Side-chain edits to a minibinder for holo-ACP synthase

The target was holo-ACP synthase from Paenibacillus, the enzyme that attaches the phosphopantetheine arm to acyl carrier protein. The site on it was assembled from helices, a short stretch of strand and neighboring loops, and it mixed nonpolar and charged side chains.

The target had this sequence: MIGVGTDIVNFSHLRAITLVQEDPFIQKTYTPNEIAQAISRPEPFYYYVTRFAGKEAVFKSLAISGEGVSLKEIEILNDAEGRPNVILHGEIAKRVLQSSCAQVKISLSYDTDYAVAFAIAADGRSI

The starting binder, 83 residues long, had this one: PTEADRLEEQLFEIEARLERNPRDPEAIADLERIDALLQARLDDPNFVNAEGNERSRVTILKGKADRLLKMVREAEEAARAAQ

Predicted starting complex, target first:
Amino acid sequence: MIGVGTDIVNFSHLRAITLVQEDPFIQKTYTPNEIAQAISRPEPFYYYVTRFAGKEAVFKSLAISGEGVSLKEIEILNDAEGRPNVILHGEIAKRVLQSSCAQVKISLSYDTDYAVAFAIAADGRSI
Amino acid sequence: PTEADRLEEQLFEIEARLERNPRDPEAIADLERIDALLQARLDDPNFVNAEGNERSRVTILKGKADRLLKMVREAEEAARAAQ
């Protein structure tokens, strides 16, 4: 185990942005694949906000510098069973290759007013 | 109120001014100042938020600033095209 991270996002803070595909926040934060999954859902808001919290939790779990990195480099996609999986790209992927981290596991949840995420960065060995 | 709360309120006020006039020079100057502050926080290598959600708040506010800057740039391009 390399590290852990958590993040909590109050939905009221997202009133500052519009959650539409053309919004610069959406374009800078989410990959095309994430946007495609989001807009296929009845309520894309919950997909976006849980992934935003997830990206922040993953970033914290990696214990790396934030200089020059983007949350778009932390991709969180549902598999066929609906489970979220983390894929690292770009500068974050390069910095992670310089560590013993082999994979990142996450759990996402939300309730009425909040989204929460928990992430574990692991060295790939079974516990 | 937190710094993020104050910056959020300022961005909503700037938004209202820019919706009335996207070429308002004082609103644009205020926007550019806040955008630079937000970017400086995100670029600070010591901005590691192990406790709390301050980085999340600043990231969201930077997103709003980026949208308003896009509005300003589009209005400027439209004005040039009309010349």
């Amino acid at each position: 185990m390399i590290g852990v991270g958590t993040d909590i996002v109050n939905f009221s803070h997202l009133r500052a942005i519009t959650l539409v595909q053309e919004d610069p926040f959406i374009q800078k934060t989410y990959t095309p694949n994430e946007i495609a999954q989001a807009i296929s859902r009845p309520e894309p808001f919950y997909y976006y906000v849980t992934r935003f919290a997830g990206k922040e939790a993953v970033f914290k779990s990696l214990a790396i510098s934030g200089e020059g990195v983007s949350l778009k480099e932390i991709e969180i996609l549902n598999d066929a069973e609906g489970r979220p999986n983390v894929i690292l790209h770009g500068e974050i992927a390069k910095r992670v290759l310089q560590s013993s981290c082999a994979q990142v596991k996450i759990s996402l949840s939300y309730d009425t007013d909040y989204a929460v995420a928990f992430a574990i960065a692991a060295d790939g060995r079974s516990i | 109120p937190t710094e993020a709360d104050r910056l959020e309120e300022q961005l909503f006020e700037i938004e209202a001014r820019l919706e009335r006039n996207p070429r308002d020079p004082e609103a644009i100057a205020d926007l550019e100042r806040i955008d630079a502050l937000l970017q400086a926080r995100l670029d600070d290598p010591n901005f590691v938020n192990a406790e709390g959600n301050e980085r999340s708040r600043v990231t969201i506010l930077k997103g709003k600033a980026d949208r308003l800057l896009k509005m300003v740039r589009e209005a400027e391009e439209a004005a040039r095209a009309a010349q």

All structures and effects on binding described here came from computational prediction, not from laboratory measurement.

The binder initially met the target mainly through its third helix, where Ile60 lay among the target's His13, Leu14, Ile17, Phe25 and Phe52. Around it, binder residues Arg55, Asp66 and Arg67 formed salt bridges with the target's Glu56, Lys28 and Asp23, respectively. Each mutant was made from the best design so far and compared with it.

The first mutant changed the binder's Glu8 to Leu, Arg55 to His and Gly63 to Met, and was strongly disfavored by the calculation. It could not be placed reliably on the target. Glu8, in the first helix, had paired with the target's Arg15, so the edits removed the binder's charges from both that bridge and the one to target Glu56, a plausible cause.

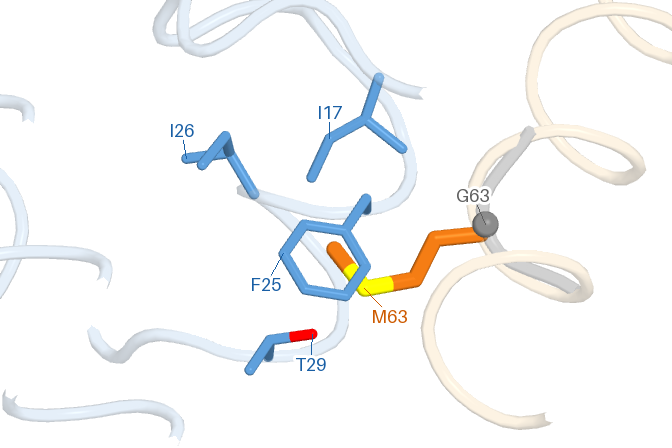
Binder Gly63 to Met is overlaid on the earlier pose near target Ile17 and Phe25, with the old residue gray, the new one orange and the target blue. Here and below, any dashes link polar atoms that lie close in one sampled model; the discussion ignores those that don't recur across predictions.

Changing Asp43 to Asn and Gly63 to Phe was predicted to impair binding. Asn43, in the second helix, made fuller contact with the target's Glu67, and the new ring reached target Phe25. However, the binder's Ile60, Lys64 and Arg67 parted from target Phe25, Ala16 and Pro24, respectively, losses that may have outweighed the gains.

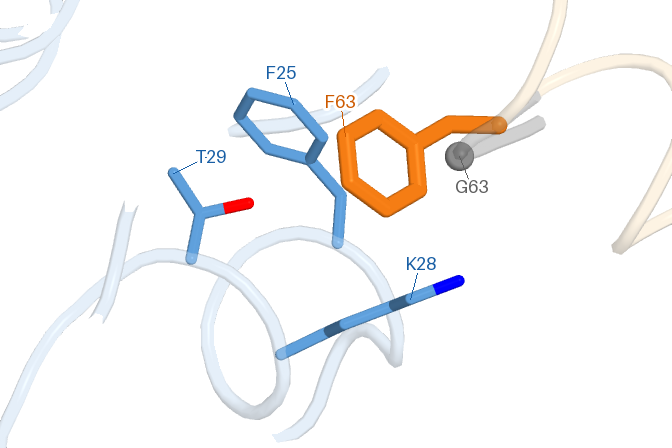
Binder Gly63 to Phe is shown with target Phe25, Lys28 and Thr29.

A mutant combining Phe12 to Arg, Arg41 to Thr and Arg67 to Lys was computed to be unfavorable. Lys67 kept the bridge to target Asp23 and added a hydrogen bond to target Thr18, while position 41 had no lasting contact in either form. The likelier cost lay in the first helix, where Phe12 had rested against target Arg15 and Ala16 and its replacement found no stable partner.

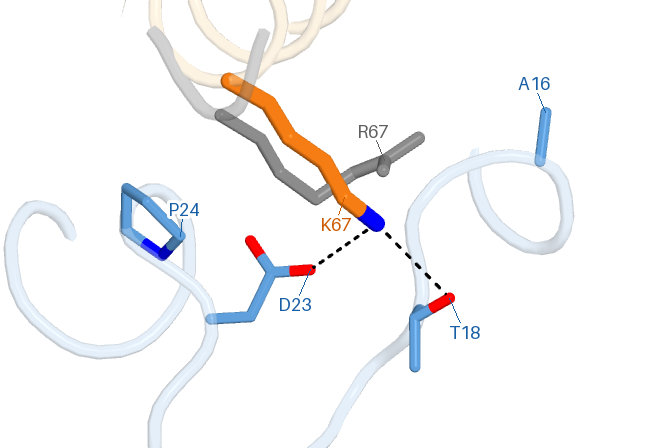
Binder Arg67 to Lys is shown beside target Thr18, Asp23 and Pro24.

The calculation disfavored Arg55 to Val together with Lys64 to Arg. Arg64 reached the target's Ile17 as well as Ala16, but the short, neutral Val55 could neither pair with target Glu56 nor preserve the contact with target Phe59. The extra reach at 64 apparently did not repay those losses.

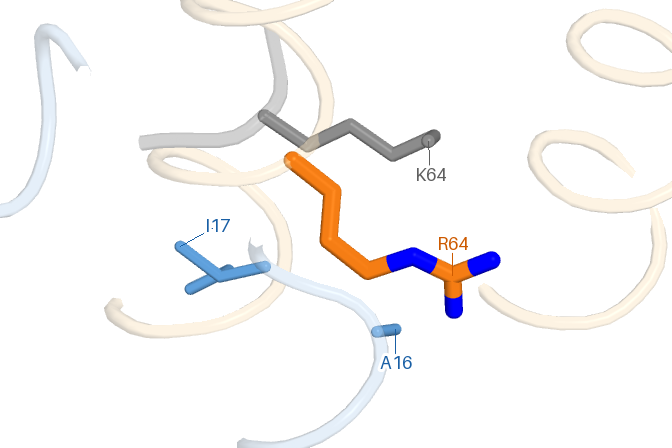
Binder Lys64 to Arg appears with target Ala16 and Ile17.

Asn49 to Asp, made with Asp66 to His, was predicted to be harmful. In the binder's loop, Asp49 gained a salt bridge to target Lys60, while His66 gave up the one to target Lys28. Contacts with the target's Pro24 and Phe25 also lapsed, suggesting that a bridge in the loop could not substitute for one steadying the third helix.

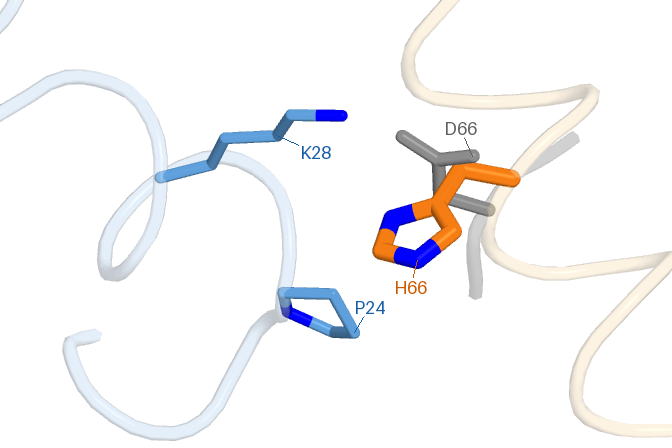
Binder Asp66 to His is drawn next to target Pro24 and Lys28.

The combination of Phe12 to Leu, Ser56 to Met and Asp66 to Asn was computed to be highly unfavorable, and no dependable bound arrangement emerged. Ser56, in the third helix, had hydrogen-bonded to target Asp7 while lying against target Phe52. Methionine lacked the hydroxyl and may have been too bulky, although the lost ring at 12 and lost charge at 66 could also have contributed.

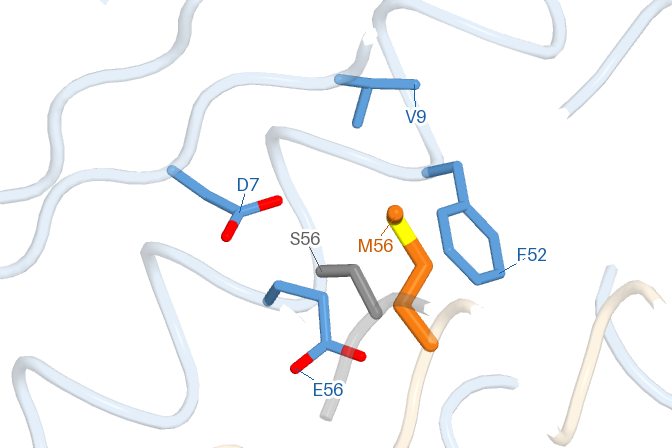
Binder Ser56 to Met is shown among target Asp7, Val9, Phe52 and Glu56.

Three edits in the third helix, Leu61 to Met, Lys64 to Pro and Asp66 to Glu, were together predicted to impair binding. The contacts offered little explanation, since Pro64 still touched target Ala16 and Glu66 still paired with target Lys28. Proline, having no backbone amide hydrogen, may have strained the helix.

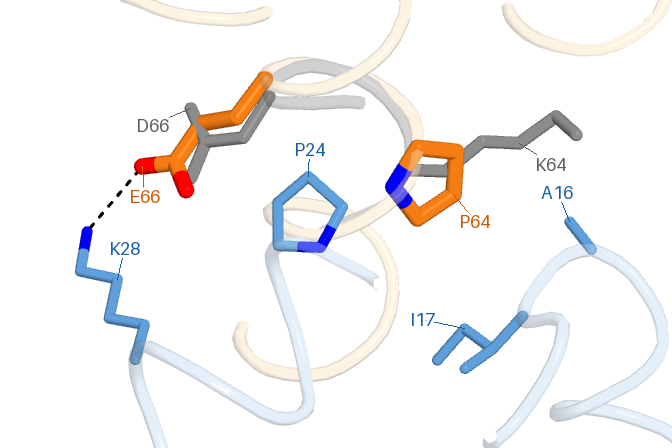
Binder Lys64 to Pro and Asp66 to Glu appear with target Ala16, Ile17, Pro24 and Lys28.

With Phe12 to Tyr, Asp66 to Gln and Arg67 to Leu, the binder was heavily disfavored by the calculation. Its position on the target became uncertain. Neutral residues at 66 and 67 could not sustain the bridges to target Lys28 and Asp23, which probably mattered more than the added hydroxyl at 12.

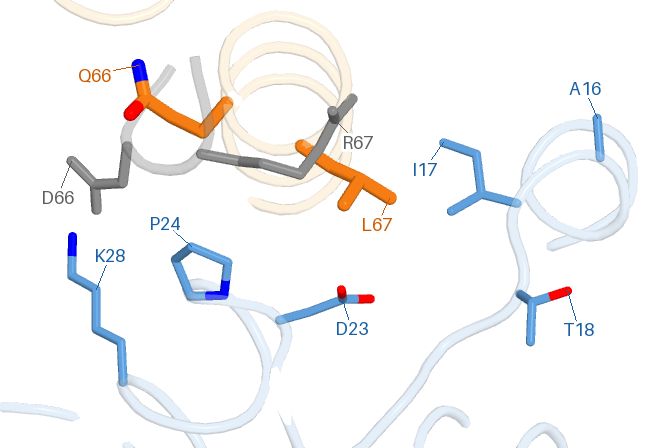
Binder Arg67 to Leu and Asp66 to Gln are shown near target Asp23, Pro24 and Lys28.

Changing Arg57 to Tyr and Gly63 to Phe was predicted to improve binding, and this mutant became the best design so far. The binder shifted on the target. Where glycine had only grazed the surface, Phe63 lay against target Ile17, Pro24, Phe25 and Lys28, a largely nonpolar patch suited to an aromatic ring. Tyr57 stayed against target His13 without arginine's hydrogen bond, and the binder's Asp43 gained hydrogen bonds to the backbone of target Gly66 and Glu67, although binder Ile60 left target Phe25. Because Phe63 had been disfavored alongside Asn43, its value seemed to depend on Tyr57 or on the shifted pose. Both edits were carried forward.

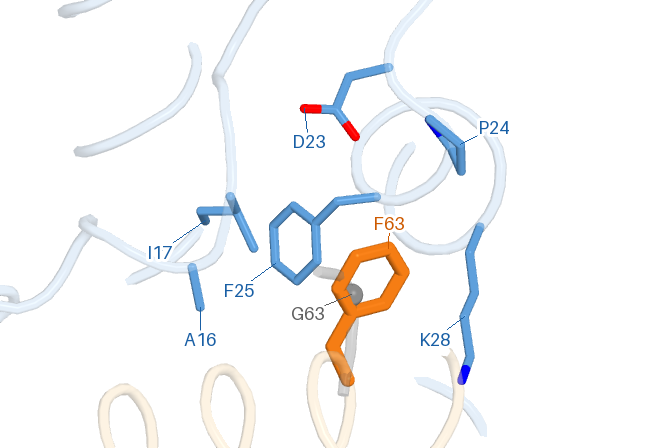
Binder Gly63 to Phe is shown with target Ile17, Pro24, Phe25 and Lys28.

On this background, Leu42 to Ile with Phe63 to Val was predicted to be very harmful, and the complex could not be modelled with confidence. Leu42, in the second helix, had only brushed target Phe59 and Gly66. Valine was probably too short to cover the patch beneath Phe63, and both new residues were branched at the beta carbon, a shape less suited to helices.

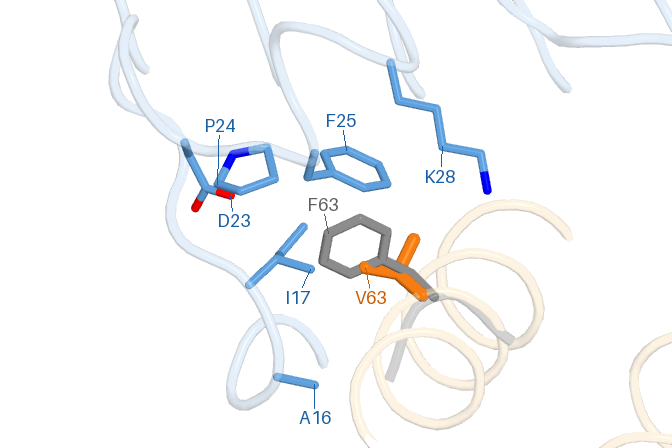
Binder Phe63 to Val is overlaid on the earlier pose beside target Ile17, Pro24, Phe25 and Lys28.

The calculation strongly disfavored a mutant carrying Arg20 to Lys, Leu42 to Arg and Ile60 to Ala, and found no reliable placement for it. Arg20 had made no persistent contact, whereas Ile60 had filled the space among target Leu14, Ile17 and Phe52. Alanine presumably left a gap there, though the new charge at 42 may have added to the cost.

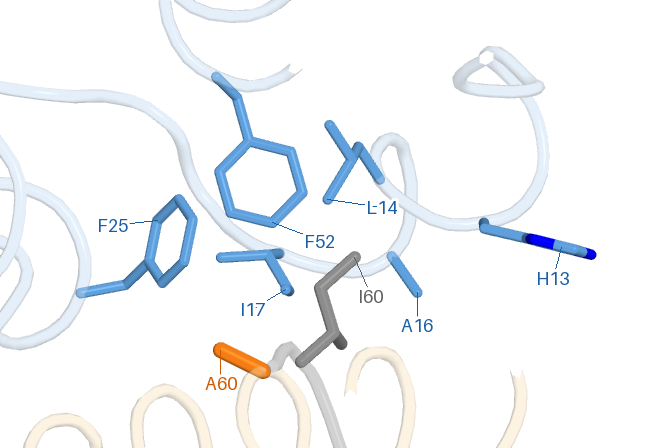
Binder Ile60 to Ala is drawn among target Leu14, Ile17, Phe25 and Phe52.

A mutant combining Asp43 to Asn, Asn49 to Ala and Lys64 to Phe was computed to be favorable, and all three edits passed into the best design so far. Asn43 kept the hydrogen bonds to the backbone of target Gly66 and Glu67 but not the one to Ser65. Ala49 surrendered hydrogen bonds to target Thr6 and Lys60, and Phe64 offered target Ala16 a less polar partner. Elsewhere, binder Phe47 settled against target Lys60, binder Ile60 regained target Phe25, and binder Arg67 bonded to the backbone of target Ala16. Better overall packing may have outweighed the lost polar contacts, but no single edit could be credited.

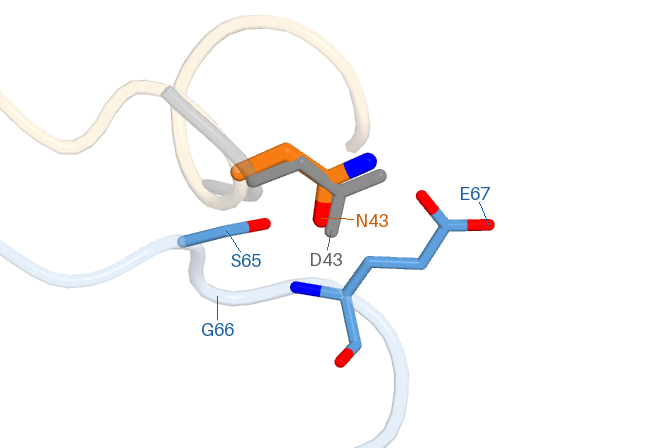
Binder Asp43 to Asn appears beside target Ser65, Gly66 and Glu67.

Glu54 to Asp, Ser56 to Gly and Tyr57 to His were jointly predicted to impair binding severely. From the binder's loop, Glu54 had reached target Lys60 and the backbone of target Ile8, but the shorter aspartate held neither. Gly56 lost serine's hydrogen bonds to target Asp7 and Ile8. Since His57 kept contact with target His13 and even added a hydrogen bond, a loosened hold on the target's strand was the likelier cause.

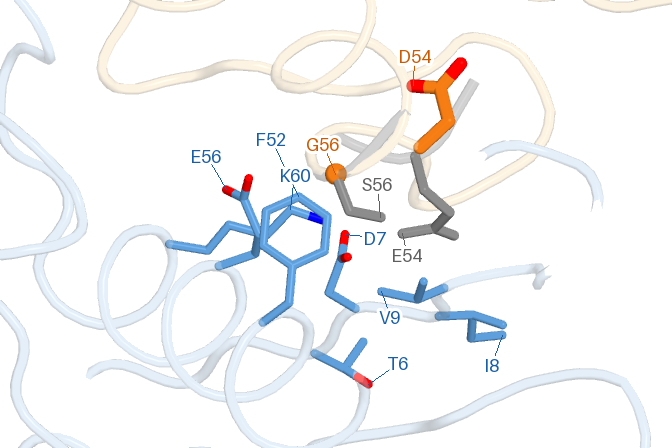
Binder Ser56 to Gly and Glu54 to Asp are shown with target Asp7, Ile8, Phe52, Glu56 and Lys60.

Introducing Asp5 to Phe, Leu42 to Tyr and Ile60 to Phe was computed to be highly unfavorable and left the binding mode unresolved. Binder positions 5 and 42 had been at the fringe of the interface, while Ile60 had been surrounded by target Leu14, Ile17, Phe25 and Phe52. A rigid ring may not have fitted there, despite being nonpolar.

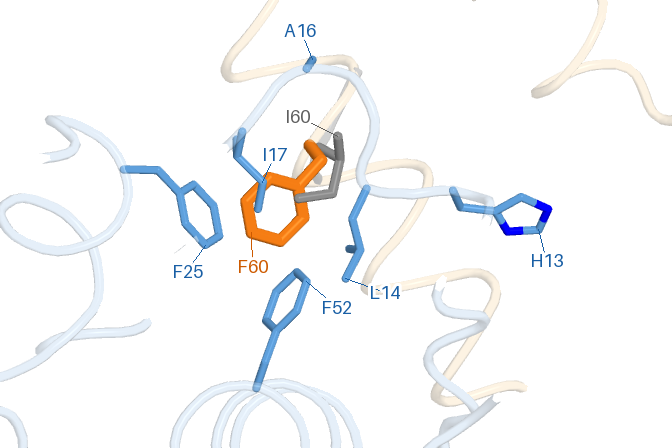
Binder Ile60 to Phe is overlaid on the earlier pose among target Leu14, Ile17, Phe25 and Phe52.

Asn43 to Gln, paired with Ile60 to Met, was predicted to be very harmful, with no trustworthy model of the complex. Methionine retained the nonpolar character of isoleucine but was unbranched and more flexible, hinting that shape mattered at 60. The longer Gln43 might also have disturbed the fit against target Gly66 and Glu67.

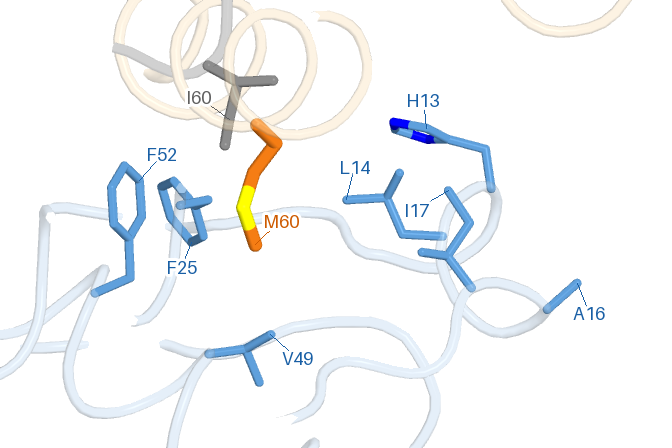
Binder Ile60 to Met is shown near target Leu14, Ile17, Phe25, Val49 and Phe52.

The calculation disfavored the combination of Asn43 to Thr, Tyr57 to Gln and Ile60 to Val. Val60 still touched target Ile17 and Phe52 but fell short of Leu14 and Phe25, and Thr43 lost the hydrogen bonds to the target's backbone. Gln57 added one to target His13, which apparently did not compensate.

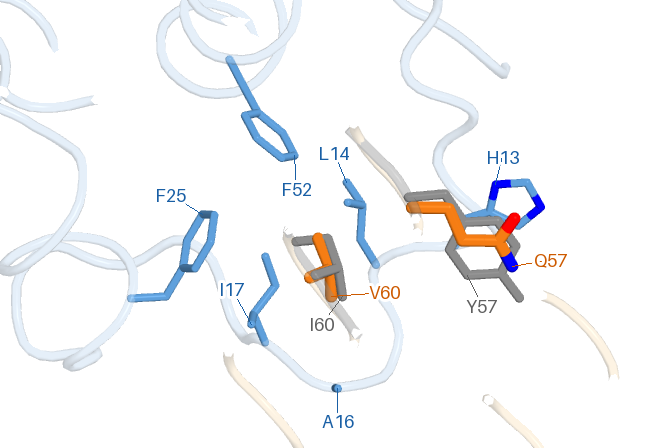
Binder Ile60 to Val and Tyr57 to Gln appear with target His13, Leu14, Ile17, Phe25 and Phe52.

The best design overall thus carried Asp43 to Asn, Asn49 to Ala, Arg57 to Tyr, Gly63 to Phe and Lys64 to Phe. The calculation favored it greatly over the start and predicted its interface with confidence.

Its sequence was: PTEADRLEEQLFEIEARLERNPRDPEAIADLERIDALLQARLNDPNFVAAEGNERSYVTILKFFADRLLKMVREAEEAARAAQ

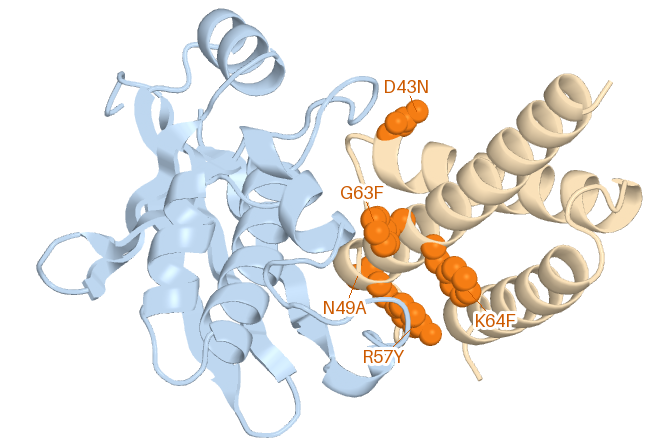
The whole final complex is shown with the target pale blue, the binder pale orange and the side chains that differ from the start as orange spheres.

Because edits always came in groups, preferences at single positions remained inferences. The predictions favored a binder helix presenting isoleucine at 60 to target Leu14, Ile17, Phe25 and Phe52, and phenylalanine at 63 to target Ile17, Pro24 and Phe25, accompanied by aromatic residues at 57 and 64 against target His13 and Ala16. Around that core, they favored binder Glu54 and Ser56 along the target's strand, Asn or Asp at 43 against the backbone of target Gly66 and Glu67, and binder Glu8, Arg55 and Asp66 opposite target Arg15, Glu56 and Lys28. They disfavored mutants that resized or reshaped the binder's Ile60, shrank Phe63, replaced Ser56 or Phe12, neutralized those salt bridges or put proline in the third helix.